Target, the VOC domain-containing protein from Lentisphaeria bacterium: MSFDHVAFQVSDMDSSISFYTQKLGFKLNFRSKNKEEQEEYAFLEYGNTRLELIQNLKEEYKKPEIKKPYCPHLCLEVENMKQSIGKLKKNNIHIIRGPLEIKDEETWVYFSDPDNNVLEYIRWYRKK

Starting minibinder: SLFPRPFTVKLVVNGRPVRVTVEPDGTADVVSLDDDGNEIDEPLDLDLPAHLVWAAIRRERAQ

Predicted complex (target, then binder):
């Protein structure tokens, strides 16, 4: 058994694909529309991580409120936290909280996509 | 028990020294410290206690 992917619901597939590919560096694998079920899907990749985006075409998606403990979230490990935060700010991405630091151990930051799906960057200074 | 005995470590969280005590069942207590190591009544607003407990475990194992 191995981890395959997580899925996020989105309100606008074009906007979300653009967000993840242009701002976060994901690669679009494929997208597909199921006319009978009135849904659209996309699979994106970042290294060995696969992310599925799902849009319900039958109704407007009402995005959830972001509140503690900021779950569910997708966490990506980064090699340079200052650079990663700089890219988030340059791209006008909503930073929910952070960066937070435990000296010599780790630093992390929570941020969101356009539909309030929560993401996290983490940098480990000590092997987990 | 997750651990054979309780252990205590010092960490620096967002520039604030803290002491974390982990009990054998994994229960953790976190206390803020001043620069002299004295306990102070200053709340920590951390997103997840798991980060503190994991850091404390890693420090204990490195000793």
């Amino acid at each position: 058994m191995s981890f395959d992917h997580v899925a996020f619901q989105v309100s606008d597939m074009d906007s979300s694909i653009s967000f993840y590919t242009q701002k976060l560096g994901f690669k679009l694998n494929f997208r597909s529309k199921n006319k009978e079920e009135q849904e659209e899907y996309a699979f994106l990749e970042y290294g060995n991580t696969r992310l599925e985006l799902i849009q319900n075409l039958k109704e407007e998606y009402k995005k959830p409120e972001i509140k503690k403990p900021y779950c569910p979230h997708l966490c990506l490990e980064v090699e340079n936290m200052k650079q990663s935060i700089g890219k988030l700010k340059k791209n006008n991405i909503h930073i929910i909280r952070g960066p937070l630091e435990i000296k010599d151990e780790e630093t992390w930051v929570y941020f969101s996509d356009p539909d309030n799906n929560v993401l996290e960057y983490i940098r480990w200074y000590r092997k987990k | 028990s997750l651990f054979p005995r309780p252990f205590t470590v010092k960490l620096v969280v967002n520039g604030r020294p803290v002491r974390v005590t982990v009990e054998p069942d994994g229960t953790a207590d976190v206390v803020s410290l001043d620069d002299d190591g004295n306990e102070i009544d200053e709340p920590l607003d951390l997103d997840l206690p798991a980060h503190l407990v994991w850091a404390a475990i890693r420090r204990e194992r490195a000793q």

Nothing was tested experimentally; all structures and effects on binding are model predictions.

## Variant 1: R58F

R58, in the binder's helix, packed against target W124 and K128 and hydrogen-bonded to the R126 backbone. Its replacement was predicted to be highly damaging. No reliable complex emerged, possibly in part because phenylalanine cannot donate that bond.

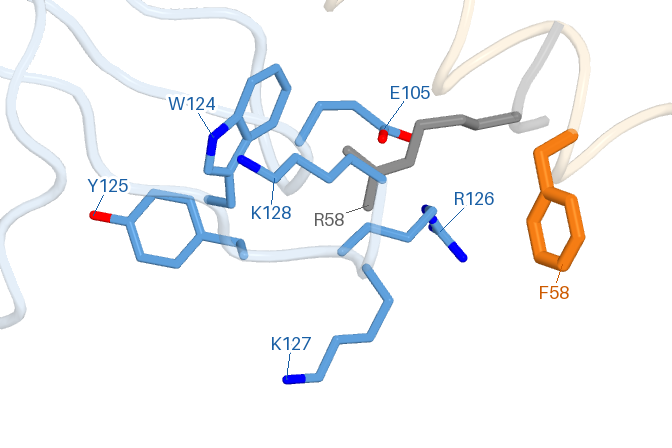
R58F overlaid on the earlier pose near target W124, R126 and K128, with the old side chain gray, the new orange and the target blue. Dashes in these pictures mark polar contacts in a single prediction; the text counts only contacts that most of the models share.

## Variant 2: H51I

Helical H51 contacted target W108 and hydrogen-bonded to E106. By the model, the variant was far less likely to bind. Its placement was uncertain; isoleucine may have left the target carboxylate without a polar partner.

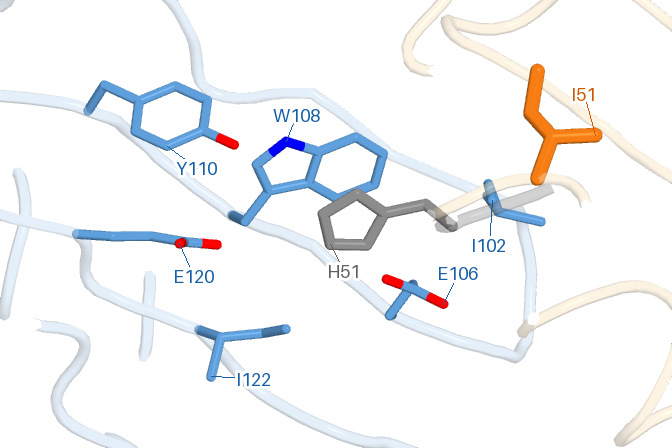
H51I overlaid on the earlier pose, near target E106 and W108.

## Variant 3: L52V

L52 rested against target I102. Shortening it was predicted to be advantageous, and this variant became the reference. Valine kept the contact and binder L48 gained one with target W108, although others were lost. A small shift of the helix may have helped.

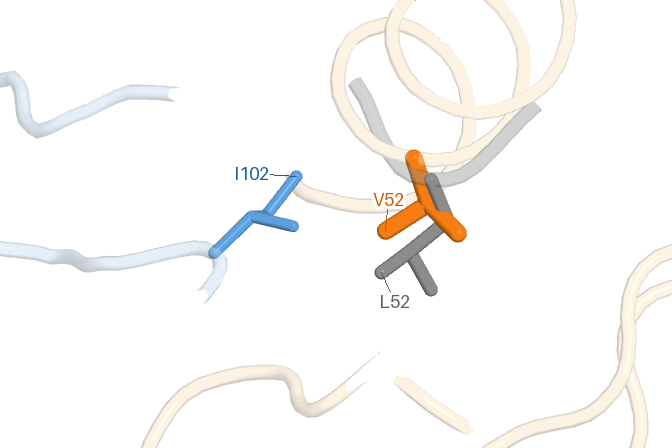
L52V beside target I102.

## Variant 4: N14D+V52A

Loop residue N14 touched target L100 and hydrogen-bonded to the E101 backbone, while V52 met I102. The pair was predicted to be severely damaging. D14 kept only its backbone pairing with target E101, and A52 scarcely reached I102. Reduced packing at either site could have been responsible.

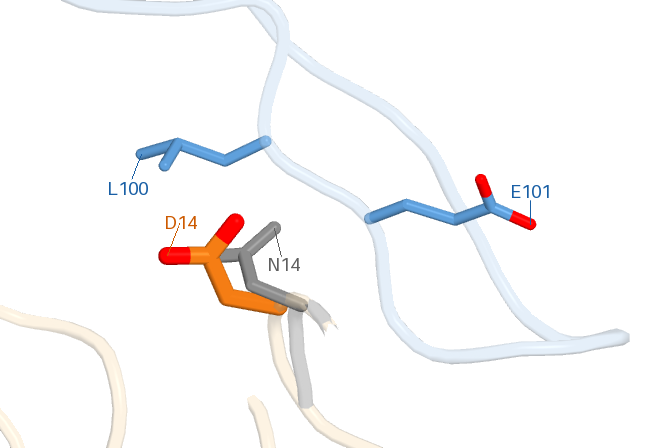
N14D beside target L100 and E101.

## Variant 5: R5E+N14E+W54R

R5 had no persistent target contact, N14 engaged target L100 and E101, and helical W54 lay against target W124. The model made this variant more likely to bind, and all three mutations entered the reference. E5 stayed free and E14 preserved the asparagine's contacts. R54 still met target W124 and added a salt bridge to E106, a plausible but unisolated source of the gain.

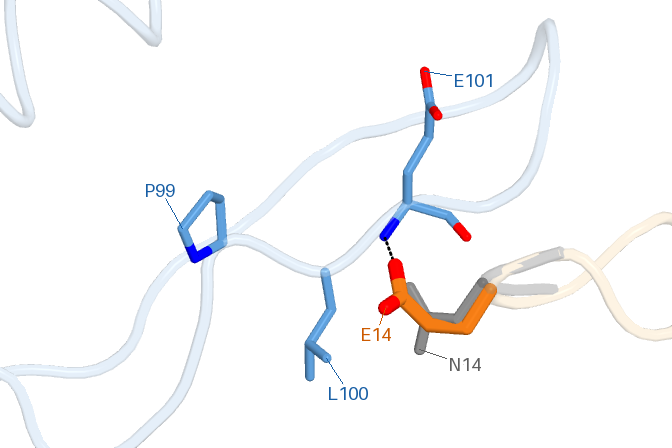
N14E beside target P99, L100 and E101.

## Variant 6: L48Y+A55K+R58A

Along the helix, L48 touched target W108, A55 touched I102 and E105, and R58 engaged W124, R126 and K128. A strongly damaging effect was predicted. Y48 additionally reached target L100 and K55 formed salt bridges with E105 and E106, but A58 lost contact. The new interactions perhaps could not offset removal of the arginine.

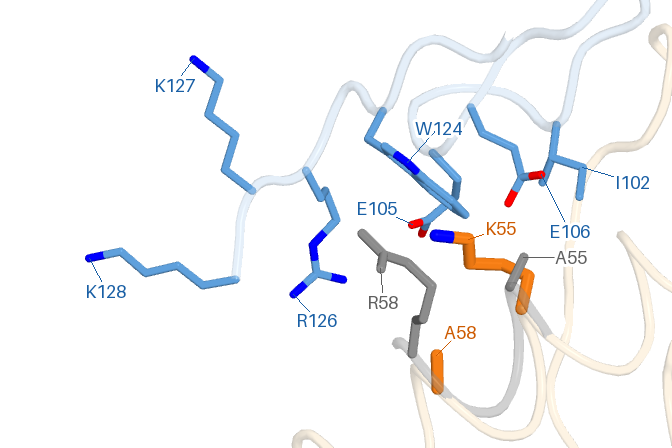
A55K and R58A near target E105, E106, W124 and R126.

## Variant 7: D47N+R54K

Helical D47 lay against target P69 and Y70 and formed a salt bridge with R97; R54 engaged target E106 and W124. Binding became much less likely, by the model. N47 hydrogen-bonded to the target P69 backbone but lost R97, and K54 disengaged. These seemingly conservative mutations removed charge pairing at both sites, which probably explained the decline.

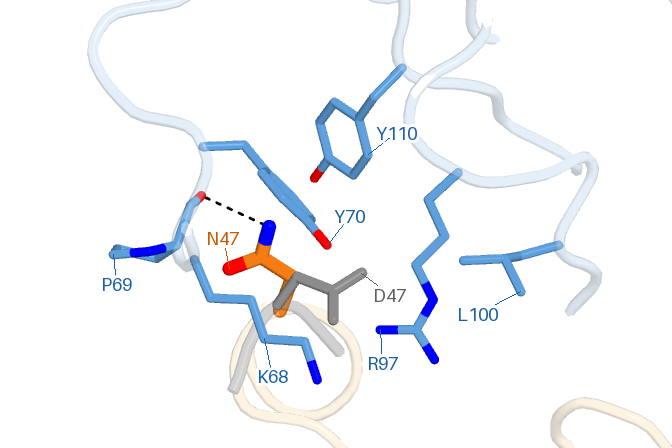
D47N near target P69, Y70 and R97.

## Variant 8: E14D

E14 packed against target L100 and hydrogen-bonded to the E101 backbone. Shortening it was predicted to be damaging. D14 made the same contacts, although binder D47 lost target P69, so the contacts offered no clear explanation.

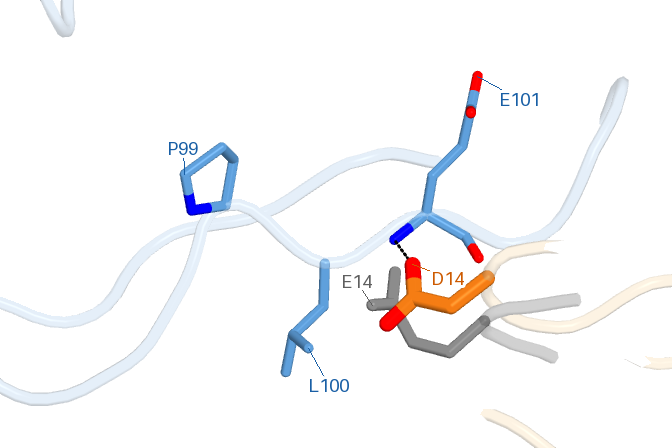
E14D beside target L100 and E101.

## Variant 9: L46A

L46, at the start of the helix, only grazed target K68 and P69. Alanine was predicted to be tolerated, with no clear gain, and the reference was unchanged. A46 still brushed target P69, suggesting that the leucine had contributed little.

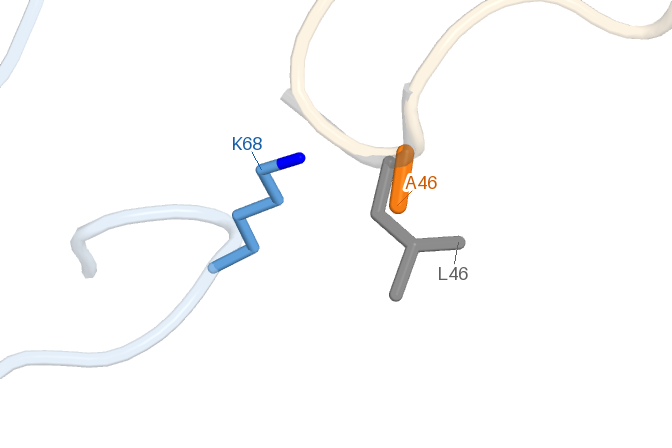
L46A near target K68.

## Variant 10: R58Y

R58 lay along target W124 and K128 and bonded to the R126 backbone. With tyrosine, the design was less likely to bind, by the model. Y58 retained the packing but not the hydrogen bond. As with phenylalanine, an aromatic ring appeared unable to replace arginine's long, polar side chain.

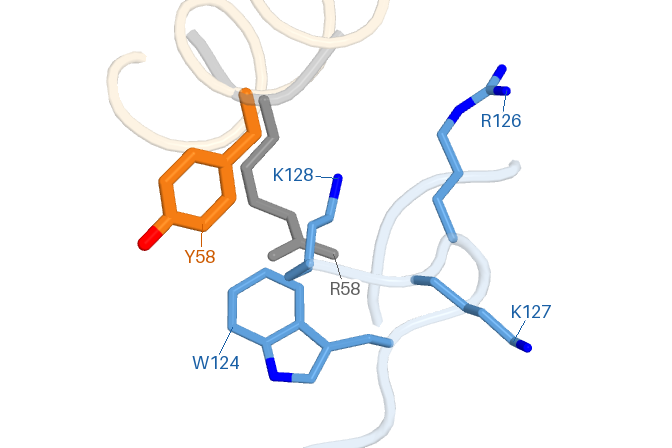
R58Y near target W124, R126 and K128.

## Variant 11: L11M+L48I+R59V

Strand residue L11 touched target I102 and E105, L48 touched W108, and helical R59 paired with E105 while lying near the like-charged R126. The combination was predicted to be very damaging and yielded no dependable complex. Loss of the salt bridge or altered hydrophobic fit could have contributed.

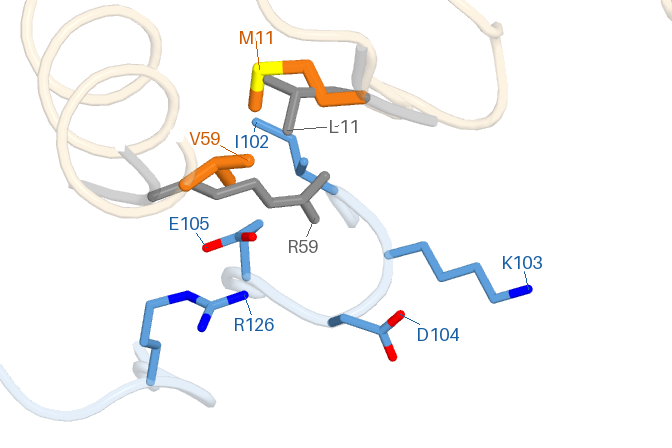
R59V and L11M overlaid on the earlier pose, near target I102, E105 and R126.

## Variant 12: D45E+D47E+H51V

Loop residue D45 paired with target K68 and R97, D47 also paired with R97, and H51 hydrogen-bonded to target E106, W108 and Y110. The model rated this variant far less likely to bind and could not place it reliably. Valine cannot make those hydrogen bonds, though the longer acids may also have fitted poorly.

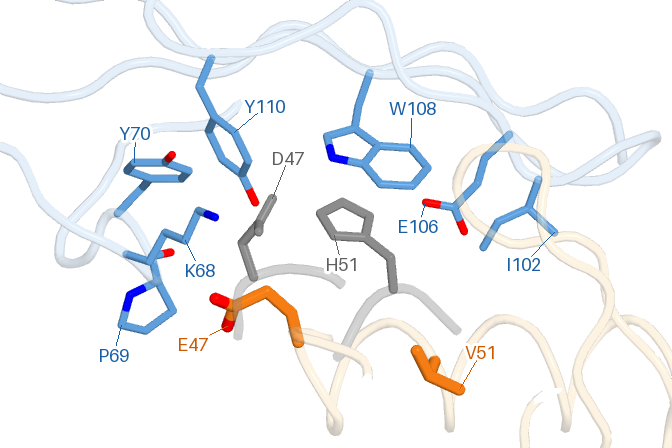
H51V and D47E overlaid on the earlier pose, near target Y70, E106, W108 and Y110.

## Variant 13: L48R+R54F

L48 contacted target W108, and R54 engaged target E106 and W124. Together the mutations were predicted to be highly damaging. R48 left target W108 for P69 and a hydrogen bond to Y110, while F54 had no lasting contact. Binder D45 also lost its salt bridge to target K68, so weakened charge pairing was a possible cause.

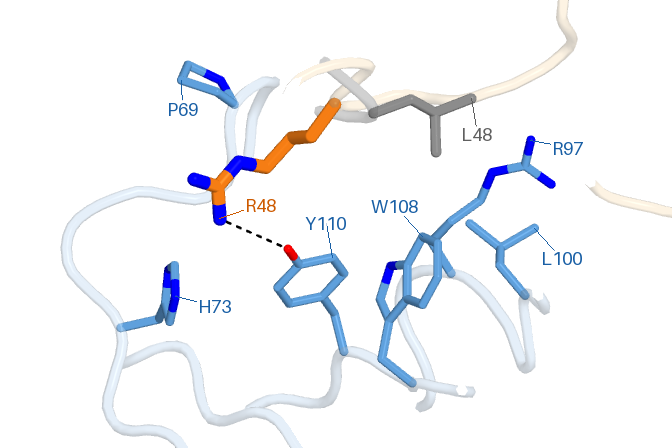
L48R near target P69, W108 and Y110.

## Variant 14: V13L+H51R+E60Y

Strand residue V13 met target I102, H51 bonded to target E106, W108 and Y110, and helical E60 had no stable contact. This set was predicted to be advantageous and was carried into the reference. L13 only skimmed the target and Y60 stayed free. R51 formed salt bridges with target E106 and E120 while still packing against W108 and bonding to Y110. Charge complementarity was the likeliest benefit, although H51R was not tested alone.

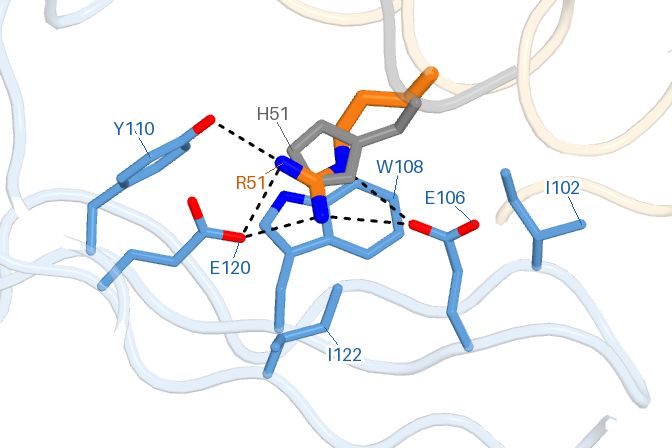
H51R near target E106, W108, Y110 and E120.

## Variant 15: A62S

A62, near the end of the helix, lightly touched target R126. Serine left binding about as likely as before, by the model, and was not retained. It hydrogen-bonded to target R126, while binder R59 lost packing against target E105. A bond this peripheral may have gained little over one to water.

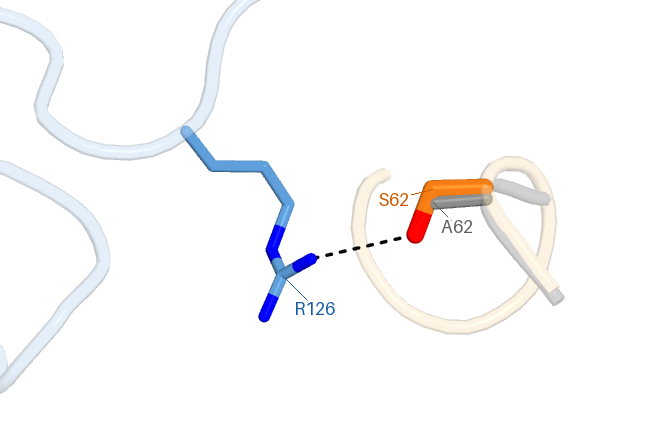
A62S beside target R126.

## Variant 16: D45N+D47E+R51M

D45 and D47 engaged the target's basic K68/R97 patch, and R51 paired with target E106 and E120. The prediction was strongly damaging, with no trustworthy bound arrangement. Neutralizing positions 45 and 51 probably weakened charge pairing on both fronts.

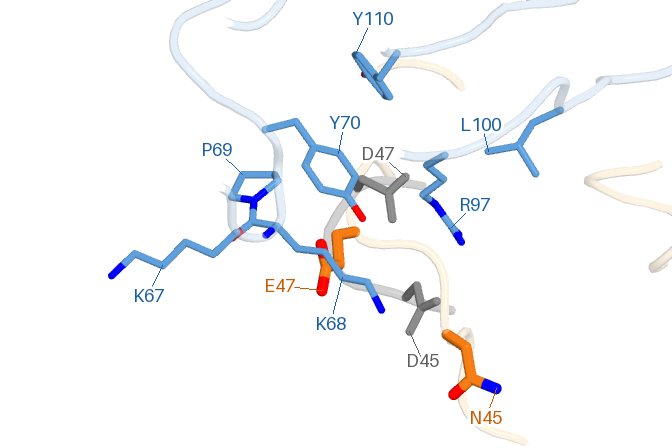
D47E and D45N overlaid on the earlier pose, near target K68, Y70 and R97.

## Variant 17: E14D+D45E+R51I

E14 met target L100 and E101, D45 paired with K68 and R97, and R51 paired with E106 and E120. This variant was much less likely to bind, by the model, and its position was unresolved. E14D and isoleucine at 51 had each been unfavorable alone, so D45E could not be judged.

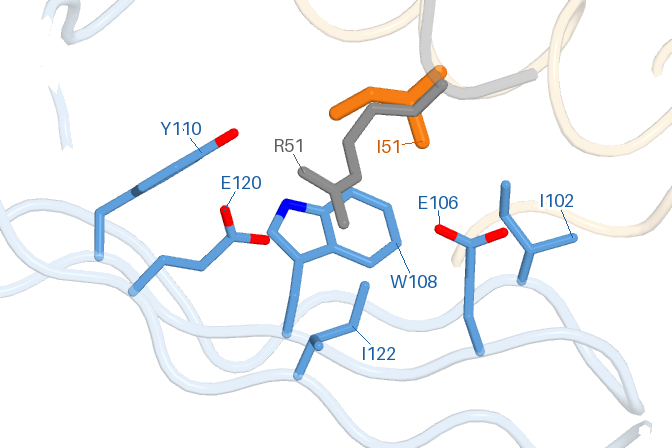
R51I near target E106, W108 and E120.

## Variant 18: P49Q+V52L

Helical P49 had no sustained target contact, and V52 by now only brushed target I102. The pair was predicted to be advantageous and became the reference. Q49 stayed off the interface, L52 restored packing against target I102, and binder D47 gained a hydrogen bond to target Y110 while losing some packing. Removing proline may have steadied the helix. Since valine had earlier outperformed leucine, either P49Q supplied the gain or the preference at 52 depended on its surroundings.

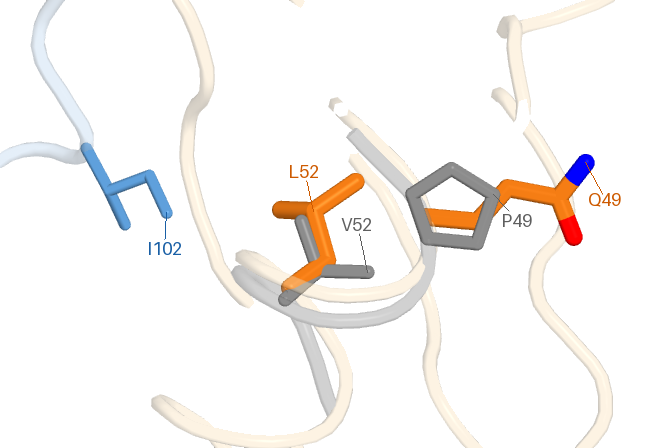
V52L and P49Q, with target I102.

## Final design and target preferences

Variant 18 was the best overall and, by the model, far more likely to bind than the starting design. It carried R5E+V13L+N14E+P49Q+H51R+W54R+E60Y.

Final sequence: SLFPEPFTVKLVLEGRPVRVTVEPDGTADVVSLDDDGNEIDEPLDLDLQARLVRAAIRRYRAQ

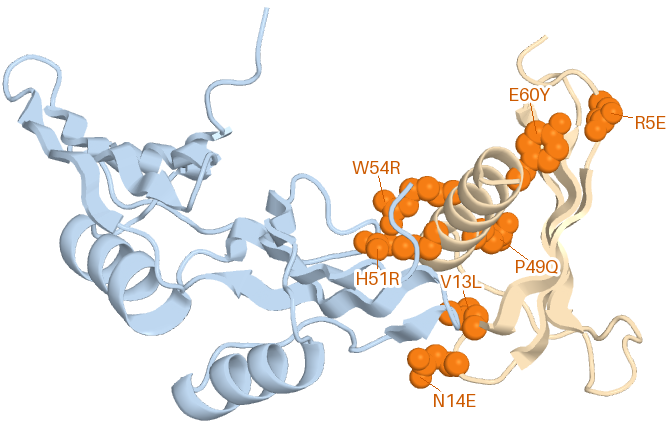
The final complex, with the target pale blue, the binder pale orange and side chains differing from the start as orange spheres.

The predictions favored matched charges around a small hydrophobic contact. Binder D45 and D47 faced target K68 and R97, while arginines at 51, 54 and 59 met target E106, E120 and E105. R51 and R54 also lay against target W108 and W124, respectively, and R58 combined packing on W124 with a bond to the R126 backbone. Target I102 was covered by binder L11, A55 and leucine or valine at 52, with L48 nearby. Binder V12 and E14 paired with the target backbone at K103 and E101, and glutamate was preferred to aspartate at 14. Positions 46 and 62 tolerated small side chains.

The clearest choices to avoid were aromatics at 58, isoleucine at 51 and aspartate at 14. Neutralizing or lengthening the aspartates at 45 and 47, placing other nonpolar residues at 51, or replacing L48, R54 or R59 was also disfavored, although that evidence came only from combined mutations.